# Antibody mutations against a HicA family toxin

The target is an addiction module toxin of the HicA family: MGKLRVLSGREICQILEQHGFVQVRQRGSHIIMQQQTEDSTITVPVPDCEEVRIGTLRSIIRQSGLPRILFEVN

The starting Fv, with heavy (HC) and light (LC) chains each numbered sequentially: VH: QVQLVQSGAEVKKPGASVKVSCKAFGYINASHPSHWVRQAPGQGLEWVGWIFFFGGTTNYAQKFQGRVTMTRDTSISTAYMELSRLRSDDTAVYYCARTNRGLPALEIWGQGTMVTVSS VL: DIQMTQSPSSVSASVGDRVTIACRASESVSNLLNWYQQRPGKAPQLLIYAASILQSGVPSRFSGSGSGTDFTLTINSLQPEDFATYYCQQSFRLPYTFGGGTKLEIK

Folding the sequences together gives this model.
Amino acid sequence: MGKLRVLSGREICQILEQHGFVQVRQRGSHIIMQQQTEDSTITVPVPDCEEVRIGTLRSIIRQSGLPRILFEVN
Amino acid sequence: QVQLVQSGAEVKKPGASVKVSCKAFGYINASHPSHWVRQAPGQGLEWVGWIFFFGGTTNYAQKFQGRVTMTRDTSISTAYMELSRLRSDDTAVYYCARTNRGLPALEIWGQGTMVTVSS
Amino acid sequence: DIQMTQSPSSVSASVGDRVTIACRASESVSNLLNWYQQRPGKAPQLLIYAASILQSGVPSRFSGSGSGTDFTLTINSLQPEDFATYYCQQSFRLPYTFGGGTKLEIK
Repeated sequence: MGKLRVLSGREICQILEQHGFVQVRQRGSHIIMQQQTEDSTITVPVPDCEEVRIGTLRSIIRQSGLPRILFEVN
Repeated sequence: QVQLVQSGAEVKKPGASVKVSCKAFGYINASHPSHWVRQAPGQGLEWVGWIFFFGGTTNYAQKFQGRVTMTRDTSISTAYMELSRLRSDDTAVYYCARTNRGLPALEIWGQGTMVTVSS
Repeated sequence: DIQMTQSPSSVSASVGDRVTIACRASESVSNLLNWYQQRPGKAPQLLIYAASILQSGVPSRFSGSGSGTDFTLTINSLQPEDFATYYCQQSFRLPYTFGGGTKLEIK
């Protein structure tokens, strides 16, 4: 596995948007991102901060269903 | 197993529009986008844009903004690309393609649709 | 936009030869680099994704390497059916962009 990038919440949202997610609201300190699927909606809350902790980024990747490589260095 | 079948060749005059269809057969993960890529005769490949089947979210290369519209009909597993105000340099084969499961790689390609724009 | 530069633009080689094709990105694309083969009159076919992972059904004589900005496609023991044009493509940032292609001709 490659090393995860140091990313802001806004940068994470840009990656998600490139893969079909849209911002649907901001709820406090979190930007709420959603993607429609056949049967449901995938919802991913992203902290709106300058540096998202690596553990939180791993959770965002898992919730999004997107491949980890999109968030890796190199 | 999975197959993308595109509509037939089109001949158009400058200023007209063309709408190309791409119907999917077999199992596909509909949460992955449908891409459109074109190739002018004797030239390389050029990405036009994508559309997500559910939600209908699109992204177009800047070169095509304002002239391309991508739509889909989920009931028949079909994506569409419409290109308006056609010019002779829009003459190309237009491919639809689907991404690989989990990675943004164009694994499955349609056979291509030749669009010829001539006076 | 991220510019992709392929070299050489064409290469002529014999059956059994080892051929290497280079692809350079104008900025880092991480490992999000794909390779396609296009035979004359056919749609492109995915060969390699994520820089080095072979697509299912692709012969093991094909391999990819690199990361960041510099990538290579290698064909070991060239076969007659490998006559085609090869394209690299970055999928790191929209718009996706392709290299200009490398036409491989068999002597």

All structures and binding effects described here are computed predictions, not laboratory measurements.

## Trial 1: LC S30T

LC S30, in CDR-L1, only grazes target E72, V73 and N74. With threonine, predicted affinity increases greatly, and the mutation enters the working design. LC T30 rests against target V73 and N74, probably helped by its extra methyl group. The LC L94 backbone also gains a hydrogen bond to target Q18.

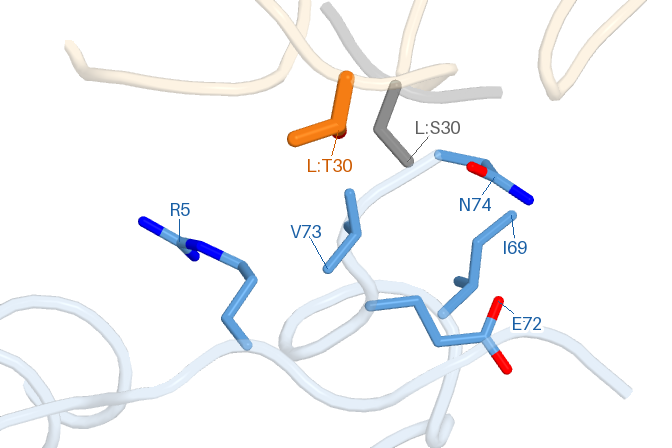
LC S30T, with the old side chain gray, the new one orange, and target R5, I69, E72, V73 and N74 blue. Each close-up shows one of several predicted models, with close polar atoms joined by dashes; the description keeps to bonds found in a majority of the models.

## Trial 2: LC A50L and LC L94Q

LC A50 in CDR-L2 brushes target I69, while LC L94 in CDR-L3 lies against target Q18 and hydrogen-bonds to it through the backbone. Predicted binding is sharply reduced. No reliable bound structure emerges, and the two effects cannot be separated.

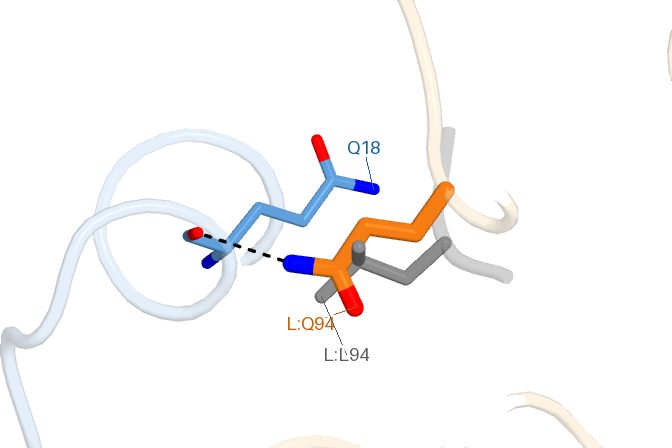
LC L94Q beside target Q18.

## Trial 3: HC F54V

HC F54, in CDR-H2, covers target Q36, T37 and E38. The valine variant is predicted to bind far more weakly. It keeps target Q36 and T37 but loses E38, and probably offers less packing surface than the ring.

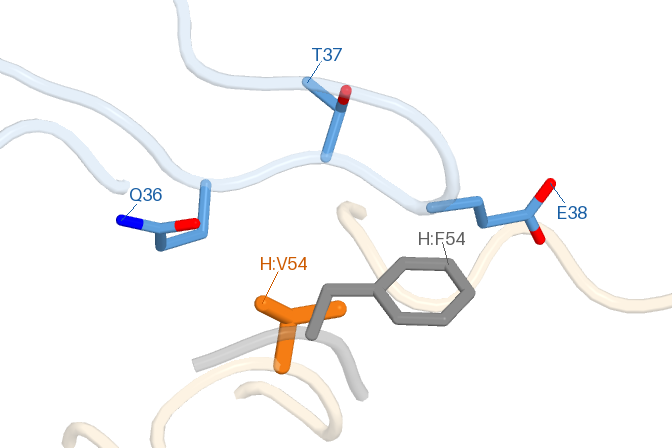
HC F54V with target Q36, T37 and E38.

## Trial 4: HC F54V and LC I53S

Valine again replaces the ring over target Q36 to E38, and serine replaces LC I53, a CDR-L2 residue without stable target contact. The pair underperforms in silico. HC V54 again misses target E38, which HC A30 now touches. That may explain why the loss is milder than with valine alone, though LC S53 makes no lasting contact itself.

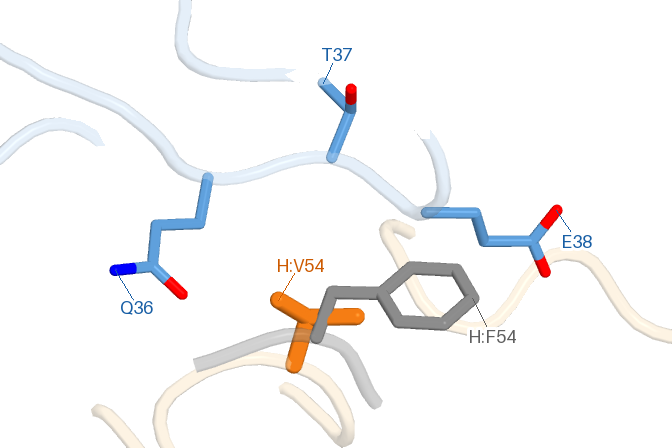
HC F54V near target Q36, T37 and E38.

## Trial 5: LC L94N

LC L94 meets target Q18 through packing and a backbone hydrogen bond. With asparagine, predicted binding is essentially unchanged, and leucine stays. LC N94 keeps the packing without the bond, while LC R93 gains contact with target Q18, perhaps compensating.

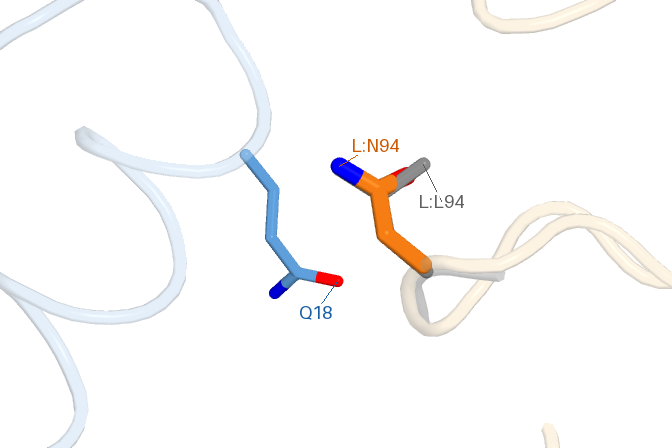
LC L94N beside target Q18.

## Trial 6: HC F52S and LC F92Q

HC F52 in CDR-H2 sits against target H19 and G20. LC F92 in CDR-L3 contacts target R5, and its backbone hydrogen-bonds to target Q18. Predicted affinity decreases steeply, and the complex cannot be modelled reliably. Losing two aromatic surfaces is a plausible cause, but each one's share is unknown.

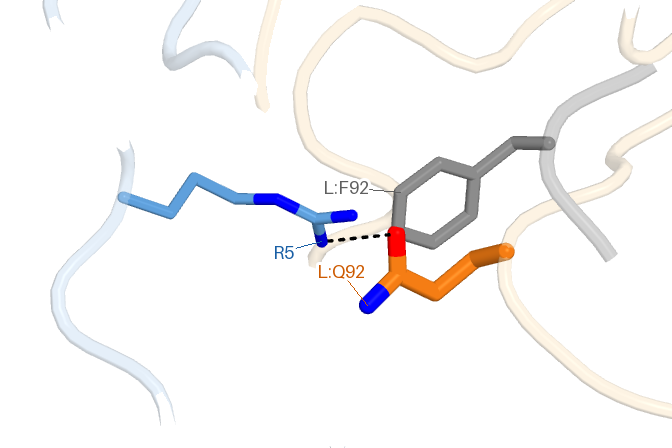
LC F92Q beside target R5.

## Trial 7: LC L32V and LC F92E

LC L32 in CDR-L1 nestles against helical target residues I69 and L70, and LC F92 lies against target R5. The variant is far inferior by the score. LC E92 forms a salt bridge with target R5 and keeps its backbone bond to Q18, but LC V32 has no stable contact and LC L94 loses its hydrogen bond. The charge pair apparently cannot repay these losses.

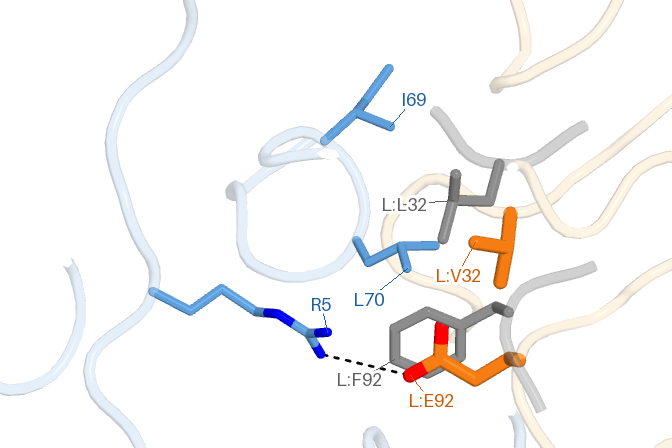
LC F92E and LC L32V with target R5, I69 and L70.

## Trial 8: LC L94F

Phenylalanine replaces the leucine next to target Q18. Predicted binding is reduced. Both the packing and the backbone hydrogen bond persist, so the contacts do not explain the decline.

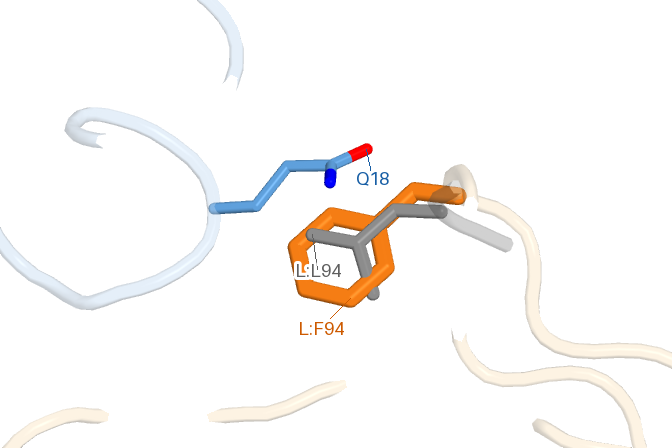
LC L94F beside target Q18.

## Trial 9: LC L32E

LC L32 makes nonpolar contact with target I69 and L70. The glutamate variant underperforms heavily in silico and yields no dependable pose. A carboxylate probably pays to shed water here, with nothing on these hydrocarbon side chains to pair with.

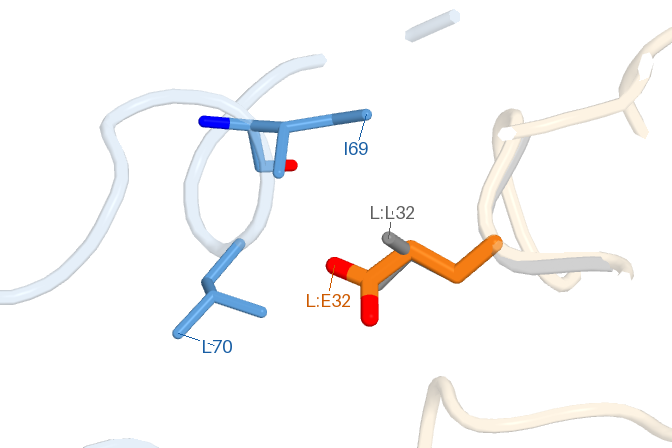
LC L32E overlaid on the earlier design's pose, with target I69 and L70.

## Trial 10: HC S31Y and HC F54H

HC S31 in CDR-H1 skims target Q35, and HC F54 spans target Q36 to E38. Predicted affinity decreases greatly, leaving the binding geometry uncertain. Tyrosine may crowd the site, or the smaller, more polar histidine may pack poorly; neither is tested alone.

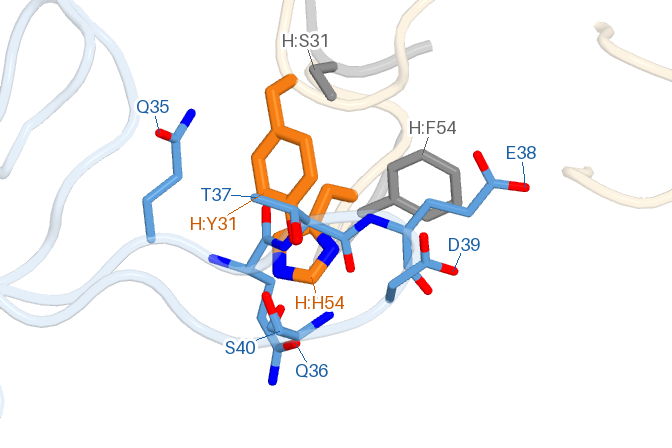
HC F54H and HC S31Y overlaid on the earlier design's pose, with target Q35 to S40.

## Trial 11: HC F54E

Glutamate takes the place of the ring on target Q36, T37 and E38. This design is predicted to bind much more weakly, and its placement is unreliable. Beyond removing the ring, the mutation may cause repulsion from target E38.

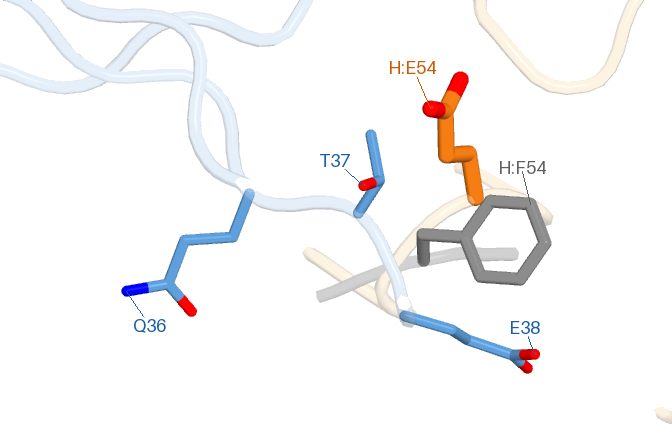
HC F54E with target Q36, T37 and E38.

## Trial 12: HC F52Y

HC F52 leans on target H19 and G20. Tyrosine outperforms it in silico and joins the working design. The ring keeps both contacts and gains a hydrogen bond to the target H19 backbone. The added hydroxyl likely supplies a polar anchor at no cost in packing.

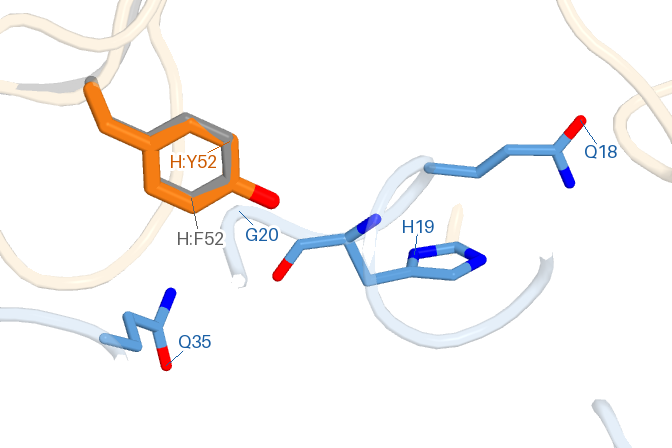
HC F52Y with target Q18, H19, G20 and Q35.

## Trial 13: HC N29S and HC F54V

HC N29 in CDR-H1 has no consistent target contact, while HC F54 covers target Q36 to E38. Predicted binding is reduced. HC V54 reaches all three residues this time, and HC A30 also touches target E38. This suggests that the ring's breadth matters beyond simply reaching each neighbor.

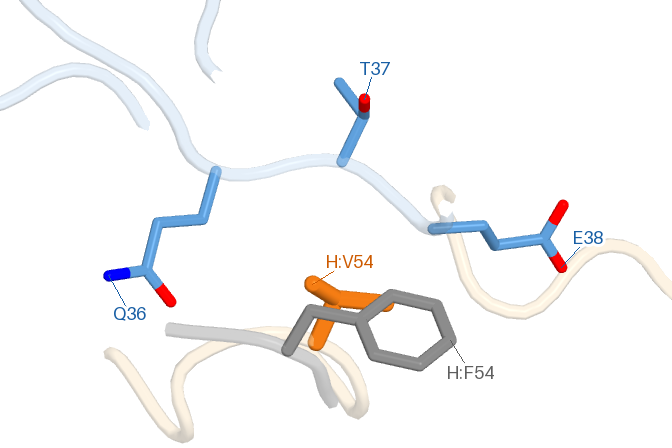
HC F54V alongside target Q36, T37 and E38.

## Trial 14: HC P104V

HC P104, in CDR-H3, contacts target H19 and L70. Predicted affinity stays about level, and proline is retained. Valine only brushes target I69 and L70, so proline's closer packing may contribute little.

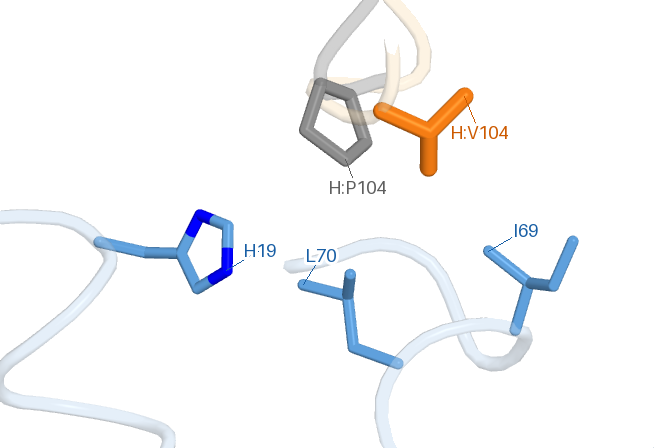
HC P104V with target H19, I69 and L70.

## Trial 15: LC N31D

LC N31, in CDR-L1, rests on target I69 and N74. Aspartate is far inferior by the score, and no trustworthy complex results. The two side chains are similar in shape, so negative charge near the nonpolar target I69 is the likely problem.

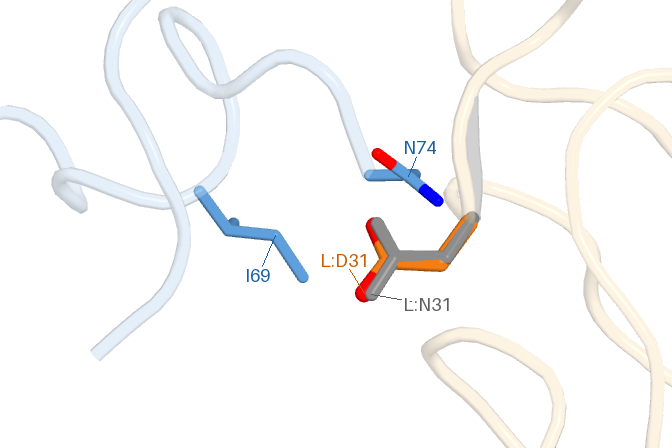
LC N31D overlaid on the earlier design's pose, with target I69 and N74.

## Trial 16: LC F92K

LC F92 lies against target R5, with a backbone hydrogen bond to target Q18. With lysine, predicted binding is greatly reduced. Both interactions disappear, and the new positive charge sits near target R5, where repulsion is likely.

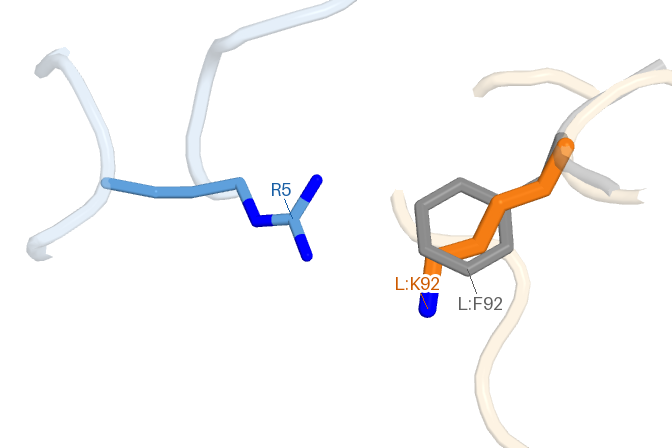
LC F92K beside target R5.

## Trial 17: HC F54V and HC G102E

HC F54 spans target Q36 to E38, and HC G102 in CDR-H3 just reaches target P67. Predicted affinity decreases. HC V54 keeps all three neighbors, HC E102 settles against target P67, HC A30 meets target E38, and HC Y52 hydrogen-bonds to the target G20 backbone. These additions seem insufficient to replace the ring, though glutamate's own effect is unknown.

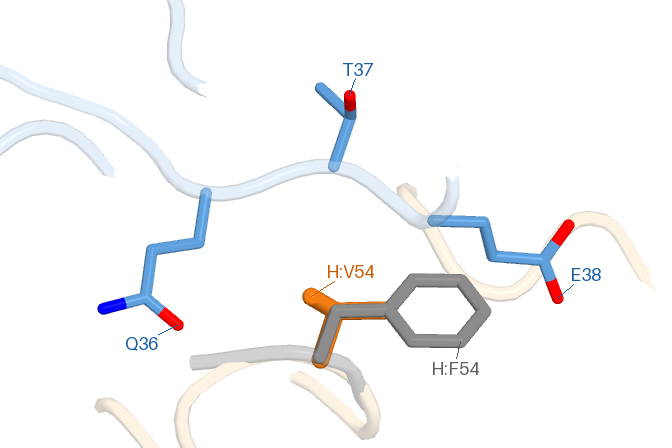
HC F54V facing target Q36, T37 and E38.

## Trial 18: HC A30L and LC N31S

HC A30 in CDR-H1 lacks stable target contact in the working design, while LC N31 touches target I69 and N74. The variant is predicted to bind more tightly, and both mutations are kept. HC L30 makes no lasting contact and LC S31 only grazes target N74, so the contacts do not explain the gain, and neither mutation can take sole credit.

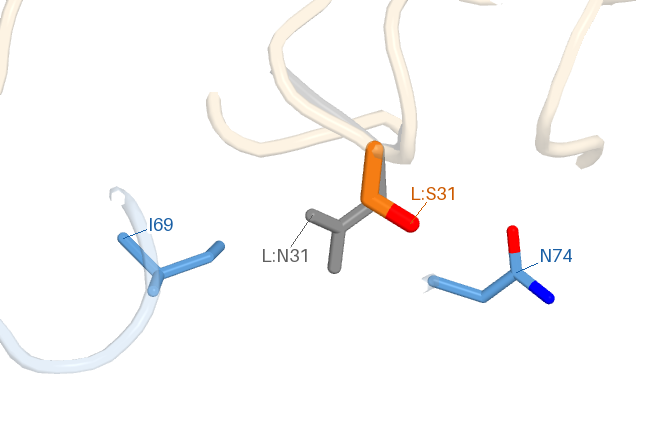
LC N31S with target I69 and N74.

## The final design

The best design combines HC A30L, HC F52Y, LC S30T and LC N31S. Its predicted binding is greatly improved over the start, and its interface is modelled with confidence.

Final sequence: VH: QVQLVQSGAEVKKPGASVKVSCKAFGYINLSHPSHWVRQAPGQGLEWVGWIYFFGGTTNYAQKFQGRVTMTRDTSISTAYMELSRLRSDDTAVYYCARTNRGLPALEIWGQGTMVTVSS VL: DIQMTQSPSSVSASVGDRVTIACRASESVTSLLNWYQQRPGKAPQLLIYAASILQSGVPSRFSGSGSGTDFTLTINSLQPEDFATYYCQQSFRLPYTFGGGTKLEIK

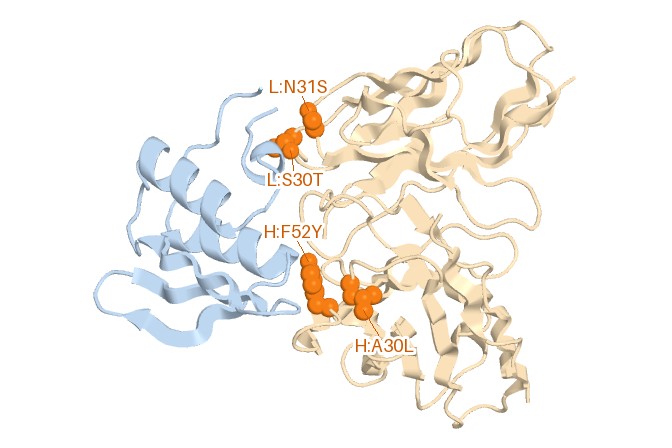
The final complex, with the target pale blue, the binder pale orange, and side chains that differ from the start as orange spheres.

## What this target wants from a binder

The predictions favor aromatic residues at three sites: phenylalanine at HC 54 over target Q36 to E38, phenylalanine at LC 92 against target R5, and tyrosine at HC 52, which both packs and hydrogen-bonds at target H19 and G20. They also favor leucine at LC 32 on target I69 and L70, and threonine at LC 30 against target V73 and N74.

Target Q18 is held by HC W50 and by backbone hydrogen bonds from LC F92 and LC L94, while HC L103 covers target P67. Neither of these HC positions is varied. LC 94 accepts leucine or asparagine better than phenylalanine, and HC 104 accepts proline or valine. Serine at LC 31 and leucine at HC 30 are supported only as a pair.

The predictions disfavor negative charge at HC 54, LC 31 and LC 32, positive charge at LC 92, and shrinking HC 54 to valine. A new salt bridge or extra contacts do not rescue predicted binding in the variants that give up the aromatic packing.